How does a binder grip a surface that mixes greasy side chains, charged groups and exposed backbone? Nonpolar patches need covering, while any polar group shut away from water needs a new partner. That is the problem posed by this largely helical site on a bacterial AcrR family transcriptional regulator.

Target sequence: MSDKFDKQDDALEPVSPTDRRVRADAQRNLDGLLQAAMTVFAESGVDAPVREIAKKAGVGVGTVYRHFSQRSDLIKAVFRREIDACADAASVLAKEHGPGEALAQWMQRYVDFISAKRGLAAALHSGDPAYEALPAYFDKRLRPALESLLGAAAAAGEIRAGVEPNDLLRAVASLCTSANDVGADHSRRMVALLVDGLRYGANRHNHK

The binder is a nanobody, numbered sequentially along its chain, and it starts as: EVQLVESGGGLVQAGGSLRLSCVASGIDVSKYSMAWYRQPPGNERDWVATIYKDRIDYADSVKGRFTVSRDNAKNTLYLQMNSLEPEDTATYYCWDWFGIIWGQGTLVTVSS

This is the structural model for those sequences.
């Protein structure tokens, strides 16, 4: 019988509710896979077997390979997800808290991001050019998030003026790197002290 | 404190050369992956080159024109830029994966 297609696909067909549901389910499955991968990498390192990731995510190994041709593609996606989670938290926190507290809470999320990065360290520190887009993505997402929180807190008089975003990110990364503990609790306490200092600096302005 | 300080930028004519420096403190440039990036005006940061131990990798757009080196005694990373083109105009940044930090950048302007 003929292999011919009917000519008539009129203009765009509306997306059915079933098609919309399938796309939403596919996105949730990908997010669940990336979360499972981060968990496995944190426990077992970036060389962990794909089977272990698939098991944690509740999917077959074939599903992992359909999404990611190479381990580096999976690692990049996991790191981008961690960057996005940290960046996206800024607007949520700004809606939930006053500006100074939103900044303080966000800096704790940044500590969590640095901790997650440790699980990927063997790959990210390797010099492999597969990861060359990640620093630019880091800058694109995290700098505006921090600039927004800092700007709001300074405008409200809740932190000292003149805090440079890059100086703050550098200070926090240095505190987390030099803490020499295995957990994030020490890092969180040190970062809380840093942010408390910025907030007490606001209180030194002259009221006269 | 971990710091990266770039220098050596300036205005240069097309076909010219510049050497950029990135002086590091608080980290050892010989131990970790270090990289050069550039941000053209109004654009995102683009990867230029990475050095890790004895391996150096370059973006296709700069291969054969740019050379990365380092001086471990001065804890300094270099970018030698030859045969410069107007599209090389950008602020050039040093990046460090260990500290997750950028330098402040140095501006290179290549006039046609």
């Amino acid at each position: 019988m003929s292999d011919k297609f009917d000519k008539q696909d009129d203009a765009l067909e509306p997306v059915s509710p079933t098609d919309r549901r399938v796309r939403a389910d596919a996105q949730r499955n990908l997010d669940g896979l990336l979360q499972a991968a981060m968990t496995v990498f944190a426990e077992s390192g970036v060389d962990a077997p794909v089977r272990e990731i698939a098991k944690k995510a509740g999917v077959g190994v074939g599903t992992v390979y359909r999404h990611f041709s190479q381990r580096s593609d999976l690692i990049k996606a996991v790191f981008r997800r961690e960057i996005d989670a940290c960046a996206d938290a800024a607007s949520v926190l700004a809606k939930e808290h006053g500006p100074g507290e939103a900044l303080a809470q966000w800096m704790q999320r940044y500590v969590d991001f640095i901790s997650a990065k440790r699980g990927l360290a063997a790959a990210l520190h390797s010099g492999d050019p597969a990861y060359e887009a990640l620093p630019a993505y880091f800058d694109k997402r995290l700098r505006p998030a921090l600039e927004s929180l800092l700007g709001a807190a300074a405008a409200a008089g809740e932190i000292r003026a003149g805090v440079e975003p890059n100086d703050l990110l550098r200070a926090v990364a240095s505190l987390c790197t030099s803490a020499n503990d295995v957990g994030a609790d020490h890092s969180r306490r040190m970062v809380a002290l840093l942010v408390d200092g910025l907030r007490y600096g606001a209180n030194r302005h002259n009221h006269k | 404190e971990v710091q990266l300080v770039e220098s050596g930028g300036g205005l240069v004519q097309a076909g010219g050369s510049l050497r950029l420096s990135c002086v590091a403190s608080g980290i050892d440039v010989s131990k970790y992956s270090m990289a050069w990036y550039r941000q053209p005006p109004g654009n995102e940061r683009d990867w230029v080159a990475t050095i890790y131990k004895d391996r150096i990798d370059y973006a296709d757009s700069v291969k054969g024109r740019f050379t990365v080196s380092r001086d471990n005694a001065k804890n300094t990373l270099y970018l030698q830029m030859n045969s410069l083109e107007p599209e090389d105009t950008a602020t050039y940044y040093c990046w460090d994966w260990f500290g997750i930090i950028w330098g402040q950048g140095t501006l290179v302007t290549v006039s046609s």

Every structure and binding outcome here comes from computation rather than experiment.

How does Asp54Ser+Arg55Lys+Gly99Asp+Ile100Phe change the starting design's affinity for the target? It probably raises it, and all four changes are kept. In CDR3, Phe100 retains isoleucine's contacts with the target's Lys117 and Phe138 and also reaches Phe79, which the binder's Trp97 gives up. A larger ring plausibly suits this aromatic patch, though no change is isolated. Ser54 makes no steady contact, Asp99 only grazes the target, and Lys55 loses arginine's hydrogen bonds to the backbone of the target's Ser126 and Gly127.

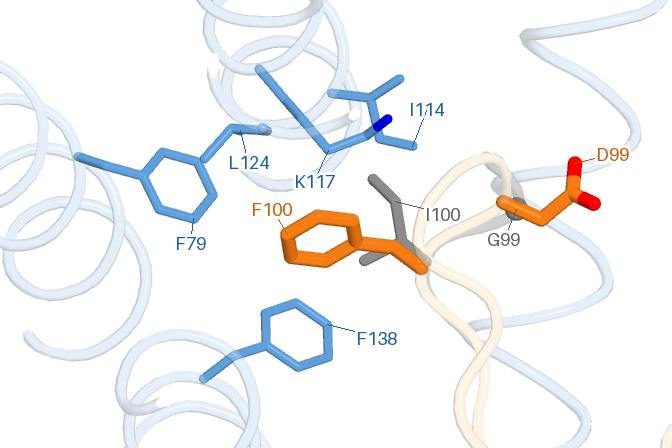
Ile100Phe and Gly99Asp near the target's Phe79, Lys117 and Phe138, with old side chains gray, new ones orange and target residues blue. Here and below, any dashes link polar atoms that lie close in one sampled model; the text goes by what most predictions agree on, which may be fewer bonds.

Does Thr50Asp+Tyr52Leu leave the binder's affinity intact? No, predicted affinity drops sharply. In CDR2, Tyr52 lies against the target's Ser126 and Gly127, whereas leucine reaches only Ser126. Asp50 finds no steady partner, and the binder's Asp57 leaves the target's Pro129. CDR2 seems to lose its seating.

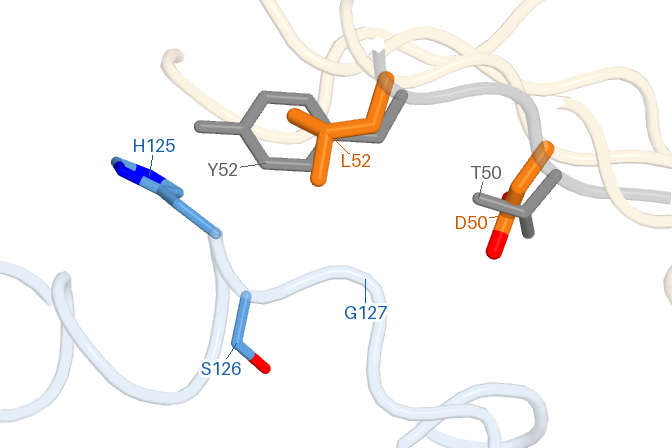
Tyr52Leu and Thr50Asp beside the target's His125, Ser126 and Gly127.

Is Ser33Asp+Tyr52Ser an upgrade or a downgrade for binding? A large predicted downgrade. Asp33 in CDR1 gains a hydrogen bond to the backbone of the target's Gly127, and the binder's Asp99 gains one to the target's Thr177. But little Ser52 only brushes Gly127, and the contact with the target's Pro129 goes again. The new bonds apparently cannot repay the lost packing.

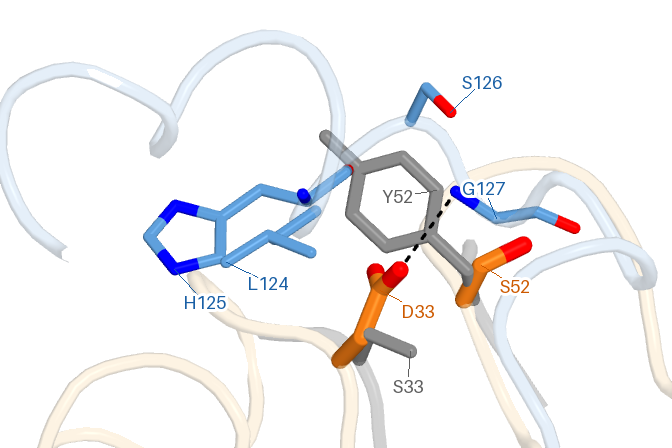
Ser33Asp and Tyr52Ser with the target's Leu124 to Gly127.

If the binder carried Asp57Tyr+Trp97Ala, would it bind more strongly? No, it is expected to weaken greatly. Tyr57 adds the target's Gly127 to its contact with Pro129. Alanine, however, cannot replace the broad Trp97 ring against the target's Leu124, Tyr131 and Pro135, and the binder's Trp95 also loses the target's Phe138. Uncovering this nonpolar surface is the likelier cost.

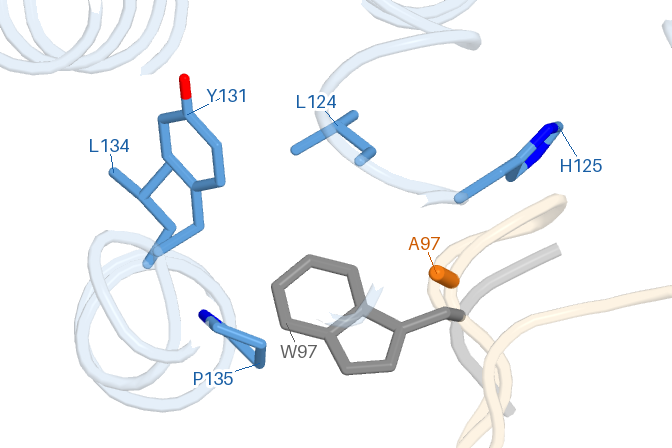
Trp97Ala among the target's Leu124, Tyr131 and Pro135.

What does Val29Ile+Asp57Ser+Phe98Val+Phe100Asn do to affinity? It probably lowers it a great deal. The variant has no reliable docked arrangement, so its contacts cannot be read. It removes the rings that rest on the target's His125 and on the patch around Phe79, a plausible cause, though blame cannot be divided.

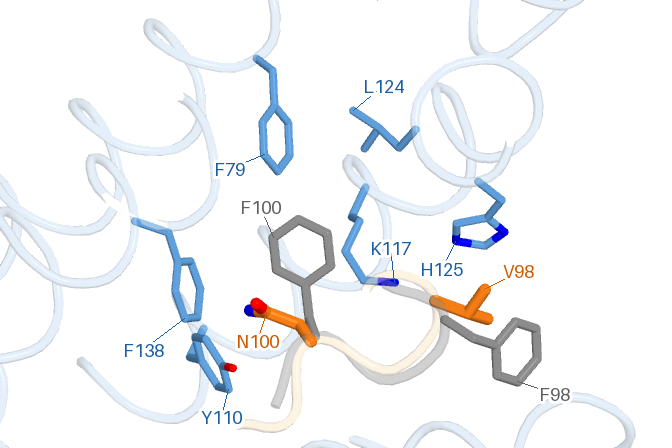
Phe100Asn and Phe98Val laid onto the earlier design's pose, near the target's Phe79, Lys117, His125 and Phe138.

Does affinity survive Thr50Gln+Tyr52Lys+Trp97Tyr+Phe98His intact? No, predicted affinity falls. Gln50, Lys52 and the backbone of His98 gain hydrogen bonds, to the target's Gly127, His125 and Lys117 respectively. Yet Tyr97 keeps only Pro135 of tryptophan's target partners, losing Leu124 and Tyr131. Even another aromatic ring may be too small here.

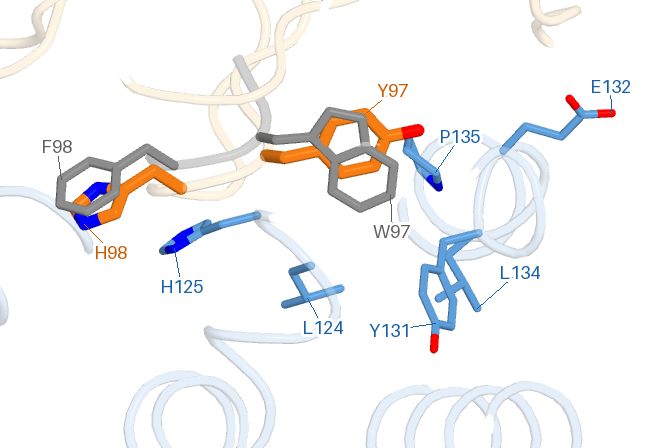
Trp97Tyr and Phe98His near the target's Leu124, His125, Tyr131 and Pro135.

For binding, is Lys55Pro+Asp57Glu+Asp99Gly+Phe100Pro an upgrade or a downgrade? A steep downgrade in the model, which cannot place the binder with confidence. Proline restricts the backbone and glycine loosens it, so both loops may change shape. The Phe100 ring also disappears from the target's aromatic patch.

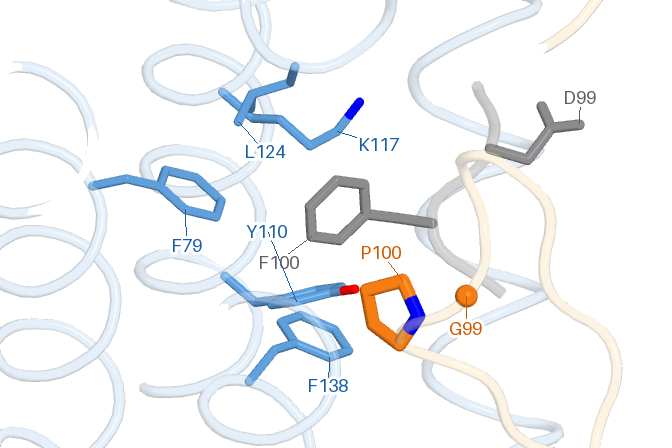
Phe100Pro and Asp99Gly laid onto the earlier design's pose, by the target's Phe79, Lys117 and Phe138.

Would Trp97Asn+Phe100Leu strengthen binding? No, it is predicted to weaken instead. Asn97 keeps only the target's Leu124, and Leu100 only its Phe138. Contacts gained elsewhere, including the binder's Ile101 against the target's Ala173, do not seem to compensate for shrinking both rings.

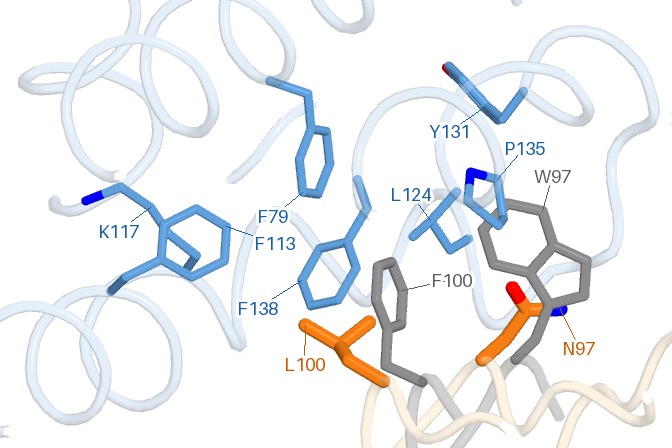
Phe100Leu and Trp97Asn among the target's Phe79, Leu124, Tyr131 and Phe138.

How does Tyr52Asn change affinity? It probably raises it, and this variant becomes the best design so far. Tyrosine's packing on the target's Ser126 and Gly127 gives way to a hydrogen bond with the Ser126 backbone. Elsewhere the binder's Val2, Asp99 and Trp102 gain hydrogen bonds to the target's Ser174, Thr177 and Asn166. A compact amide may match this exposed backbone in a way that leucine, serine and lysine do not, although those were tried only alongside other changes.

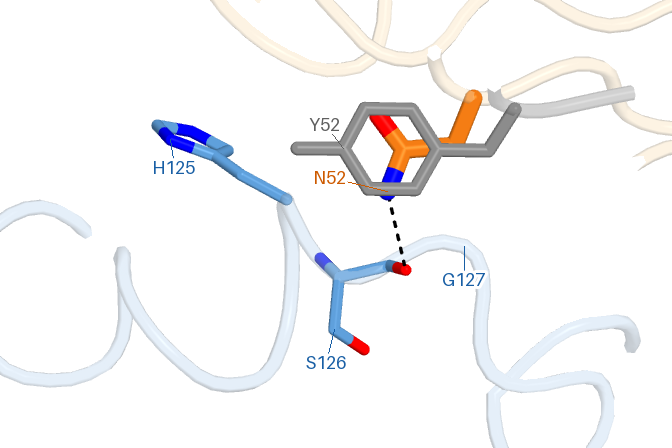
Tyr52Asn beside the target's His125, Ser126 and Gly127.

Does Asp57Gly+Trp97Gln+Phe100Leu+Ile101Val leave affinity intact? No, computed affinity plunges, and no dependable pose emerges. All four side chains shrink, at positions that rest on the target's Pro129, its nonpolar patch and its Arg170. Too little packing surface may remain.

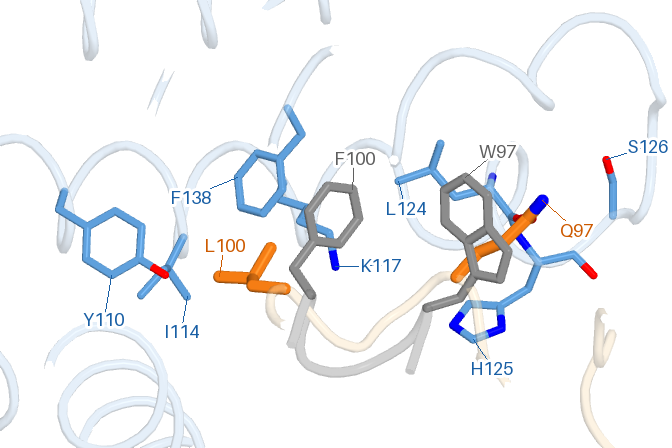
Phe100Leu and Trp97Gln near the target's Lys117, Leu124 and Phe138.

Is Met34Ile+Asn52Tyr+Asp57Ser+Phe98Leu an upgrade or a downgrade? A predicted downgrade. Tyr52 trades the hydrogen bond to the target's Ser126 back for packing, undoing the previous gain, and Ser57 only skims the target's Pro129. Leu98 keeps phenylalanine's contacts and Ile34 makes no steady ones, so suspicion falls on CDR2.

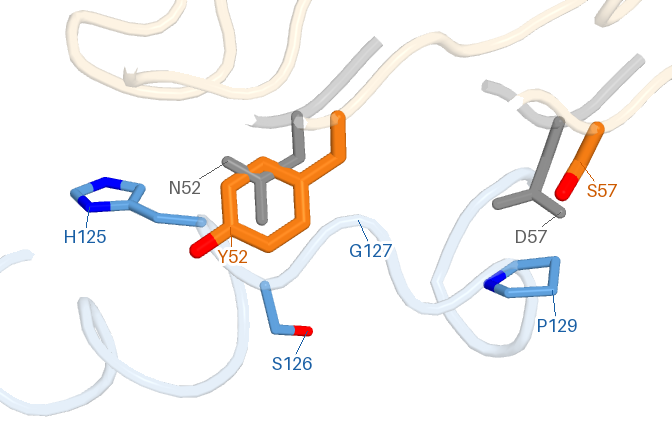
Asn52Tyr and Asp57Ser along the target's Ser126, Gly127 and Pro129.

If the binder carried Asp57Ser alone, would binding get stronger? No, the model has it weakening. Aspartate packs against the target's Pro129, which the shorter serine scarcely reaches, and the binder's Trp102 loses its hydrogen bond to the target's Asn166. This isolated change suggests that the fit at Pro129 matters, and it could account for part of the preceding trial's loss.

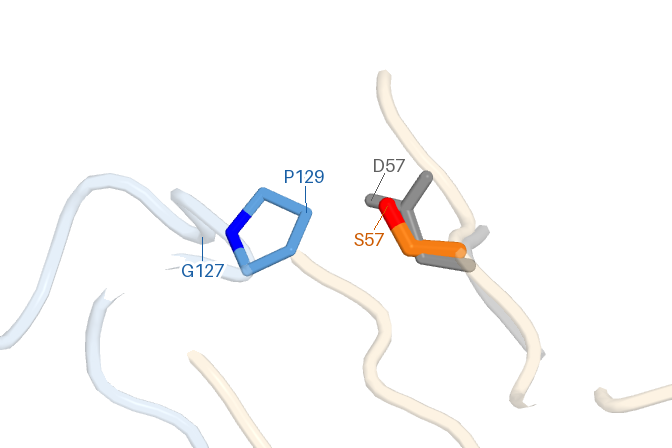
Asp57Ser next to the target's Gly127 and Pro129.

How does Met34Leu+Phe98Arg affect affinity? It probably raises it, and both changes join the best design so far. Like phenylalanine, Arg98 packs on the target's His125 and hydrogen bonds through its backbone to the target's Lys117, so a ring seems unnecessary here. Leu34 has no steady target contact, and the binder's Trp102 loses a hydrogen bond to the target's Arg170. The contacts do not explain the gain.

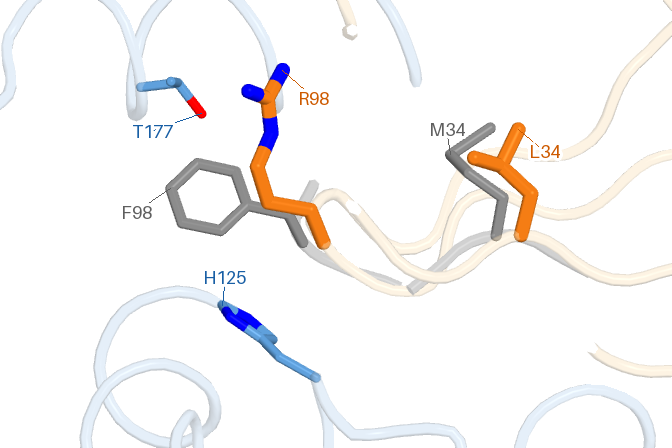
Phe98Arg and Met34Leu, shown with the target's His125 and Thr177.

Is affinity intact after Ser33Gln+Asp57Met+Trp97Ser+Ile101Trp? No, predicted affinity drops steeply, and the binder's placement becomes uncertain. Serine removes the large ring at position 97, while tryptophan may crowd the spot where Ile101 meets the target's Arg170 and Ala173. Neither idea can be checked without a trustworthy pose.

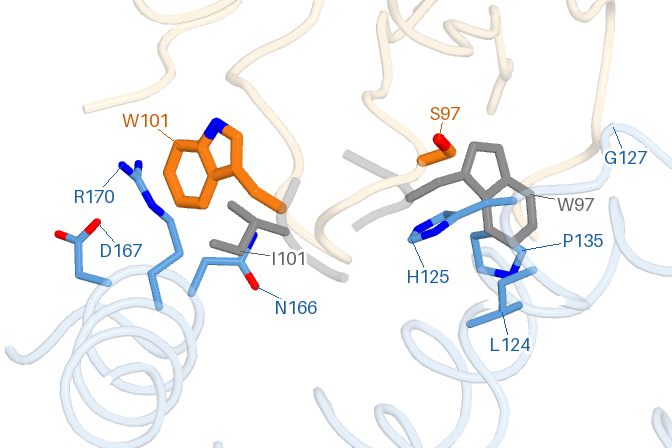
Ile101Trp and Trp97Ser, with the target's Leu124, Pro135, Asn166 and Arg170.

Does Asp57Thr+Arg98Phe+Asp99Gly+Phe100Ile upgrade or downgrade binding? It is a large modelled downgrade. Ile100 loses the target's Phe79 and Leu124, Thr57 only grazes its Pro129, and Phe98 gains its Thr177 but drops the hydrogen bond to Lys117. Gly99, like aspartate, makes little contact. The binder's Trp97 trades the target's Tyr131 for Phe79 and new hydrogen bonds, apparently too little to offset the losses.

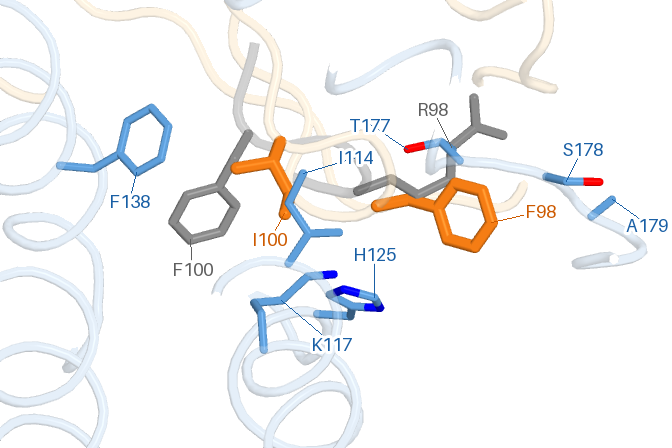
Phe100Ile and Arg98Phe near the target's Lys117, His125, Phe138 and Thr177.

Would the binder hold more tightly with Ser33Glu+Asn52Ser+Asp57Phe+Phe100Glu? No, it is expected to bind far more weakly, and no convincing pose is found. Glu100 would put a charge against the target's Phe79, Leu124 and Phe138, a cost that nearby Lys117 may not repay. The Asn52 amide and Asp57 are also gone.

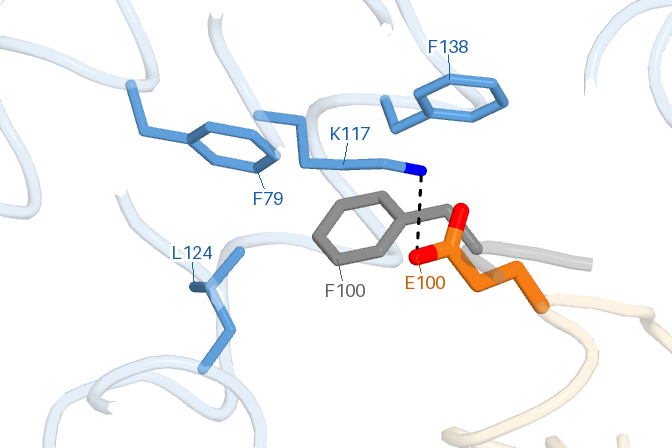
Phe100Glu among the target's Phe79, Lys117, Leu124 and Phe138.

The best design overall comes from the Met34Leu+Phe98Arg trial and also carries Tyr52Asn+Asp54Ser+Arg55Lys+Gly99Asp+Ile100Phe. It is predicted to bind far better than the start, with a confidently modelled interface.

Final sequence: EVQLVESGGGLVQAGGSLRLSCVASGIDVSKYSLAWYRQPPGNERDWVATINKSKIDYADSVKGRFTVSRDNAKNTLYLQMNSLEPEDTATYYCWDWRDFIWGQGTLVTVSS

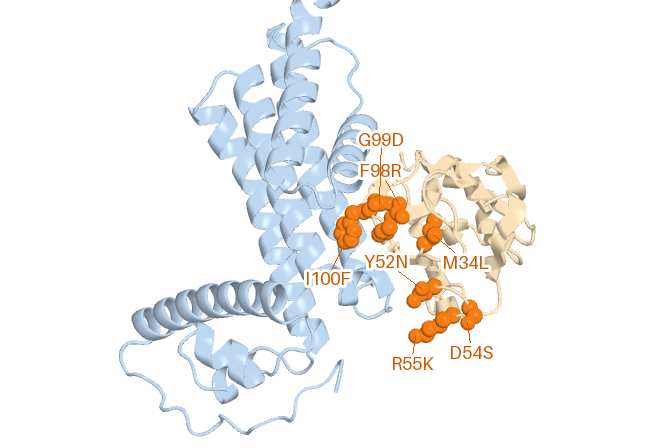
The final complex, with the target pale blue, the binder pale orange and side chains that differ from the start as orange spheres.

The predictions favor large aromatics in CDR3: Trp97 over the target's Leu124, Tyr131 and Pro135, and Phe100 against its Phe79, Lys117, Leu124 and Phe138. In CDR2 they favor Asn52 bonding to the target's Ser126 backbone and Asp57 resting on its Pro129. Arg98 is accommodated at the target's His125, though its own contribution is unresolved.

Other binder contacts persist without ever being varied. Trp95 packs on the target's Pro135 and Phe138, Tyr37 and Trp47 meet its Glu132, and Glu44 and Arg45 form salt bridges with its Lys140 and Asp139.

The predictions argue against shrinking the rings at binder positions 97 and 100, making them polar, or shortening Asp57, and against counting on extra hydrogen bonds to make up for uncovering the target's nonpolar patch.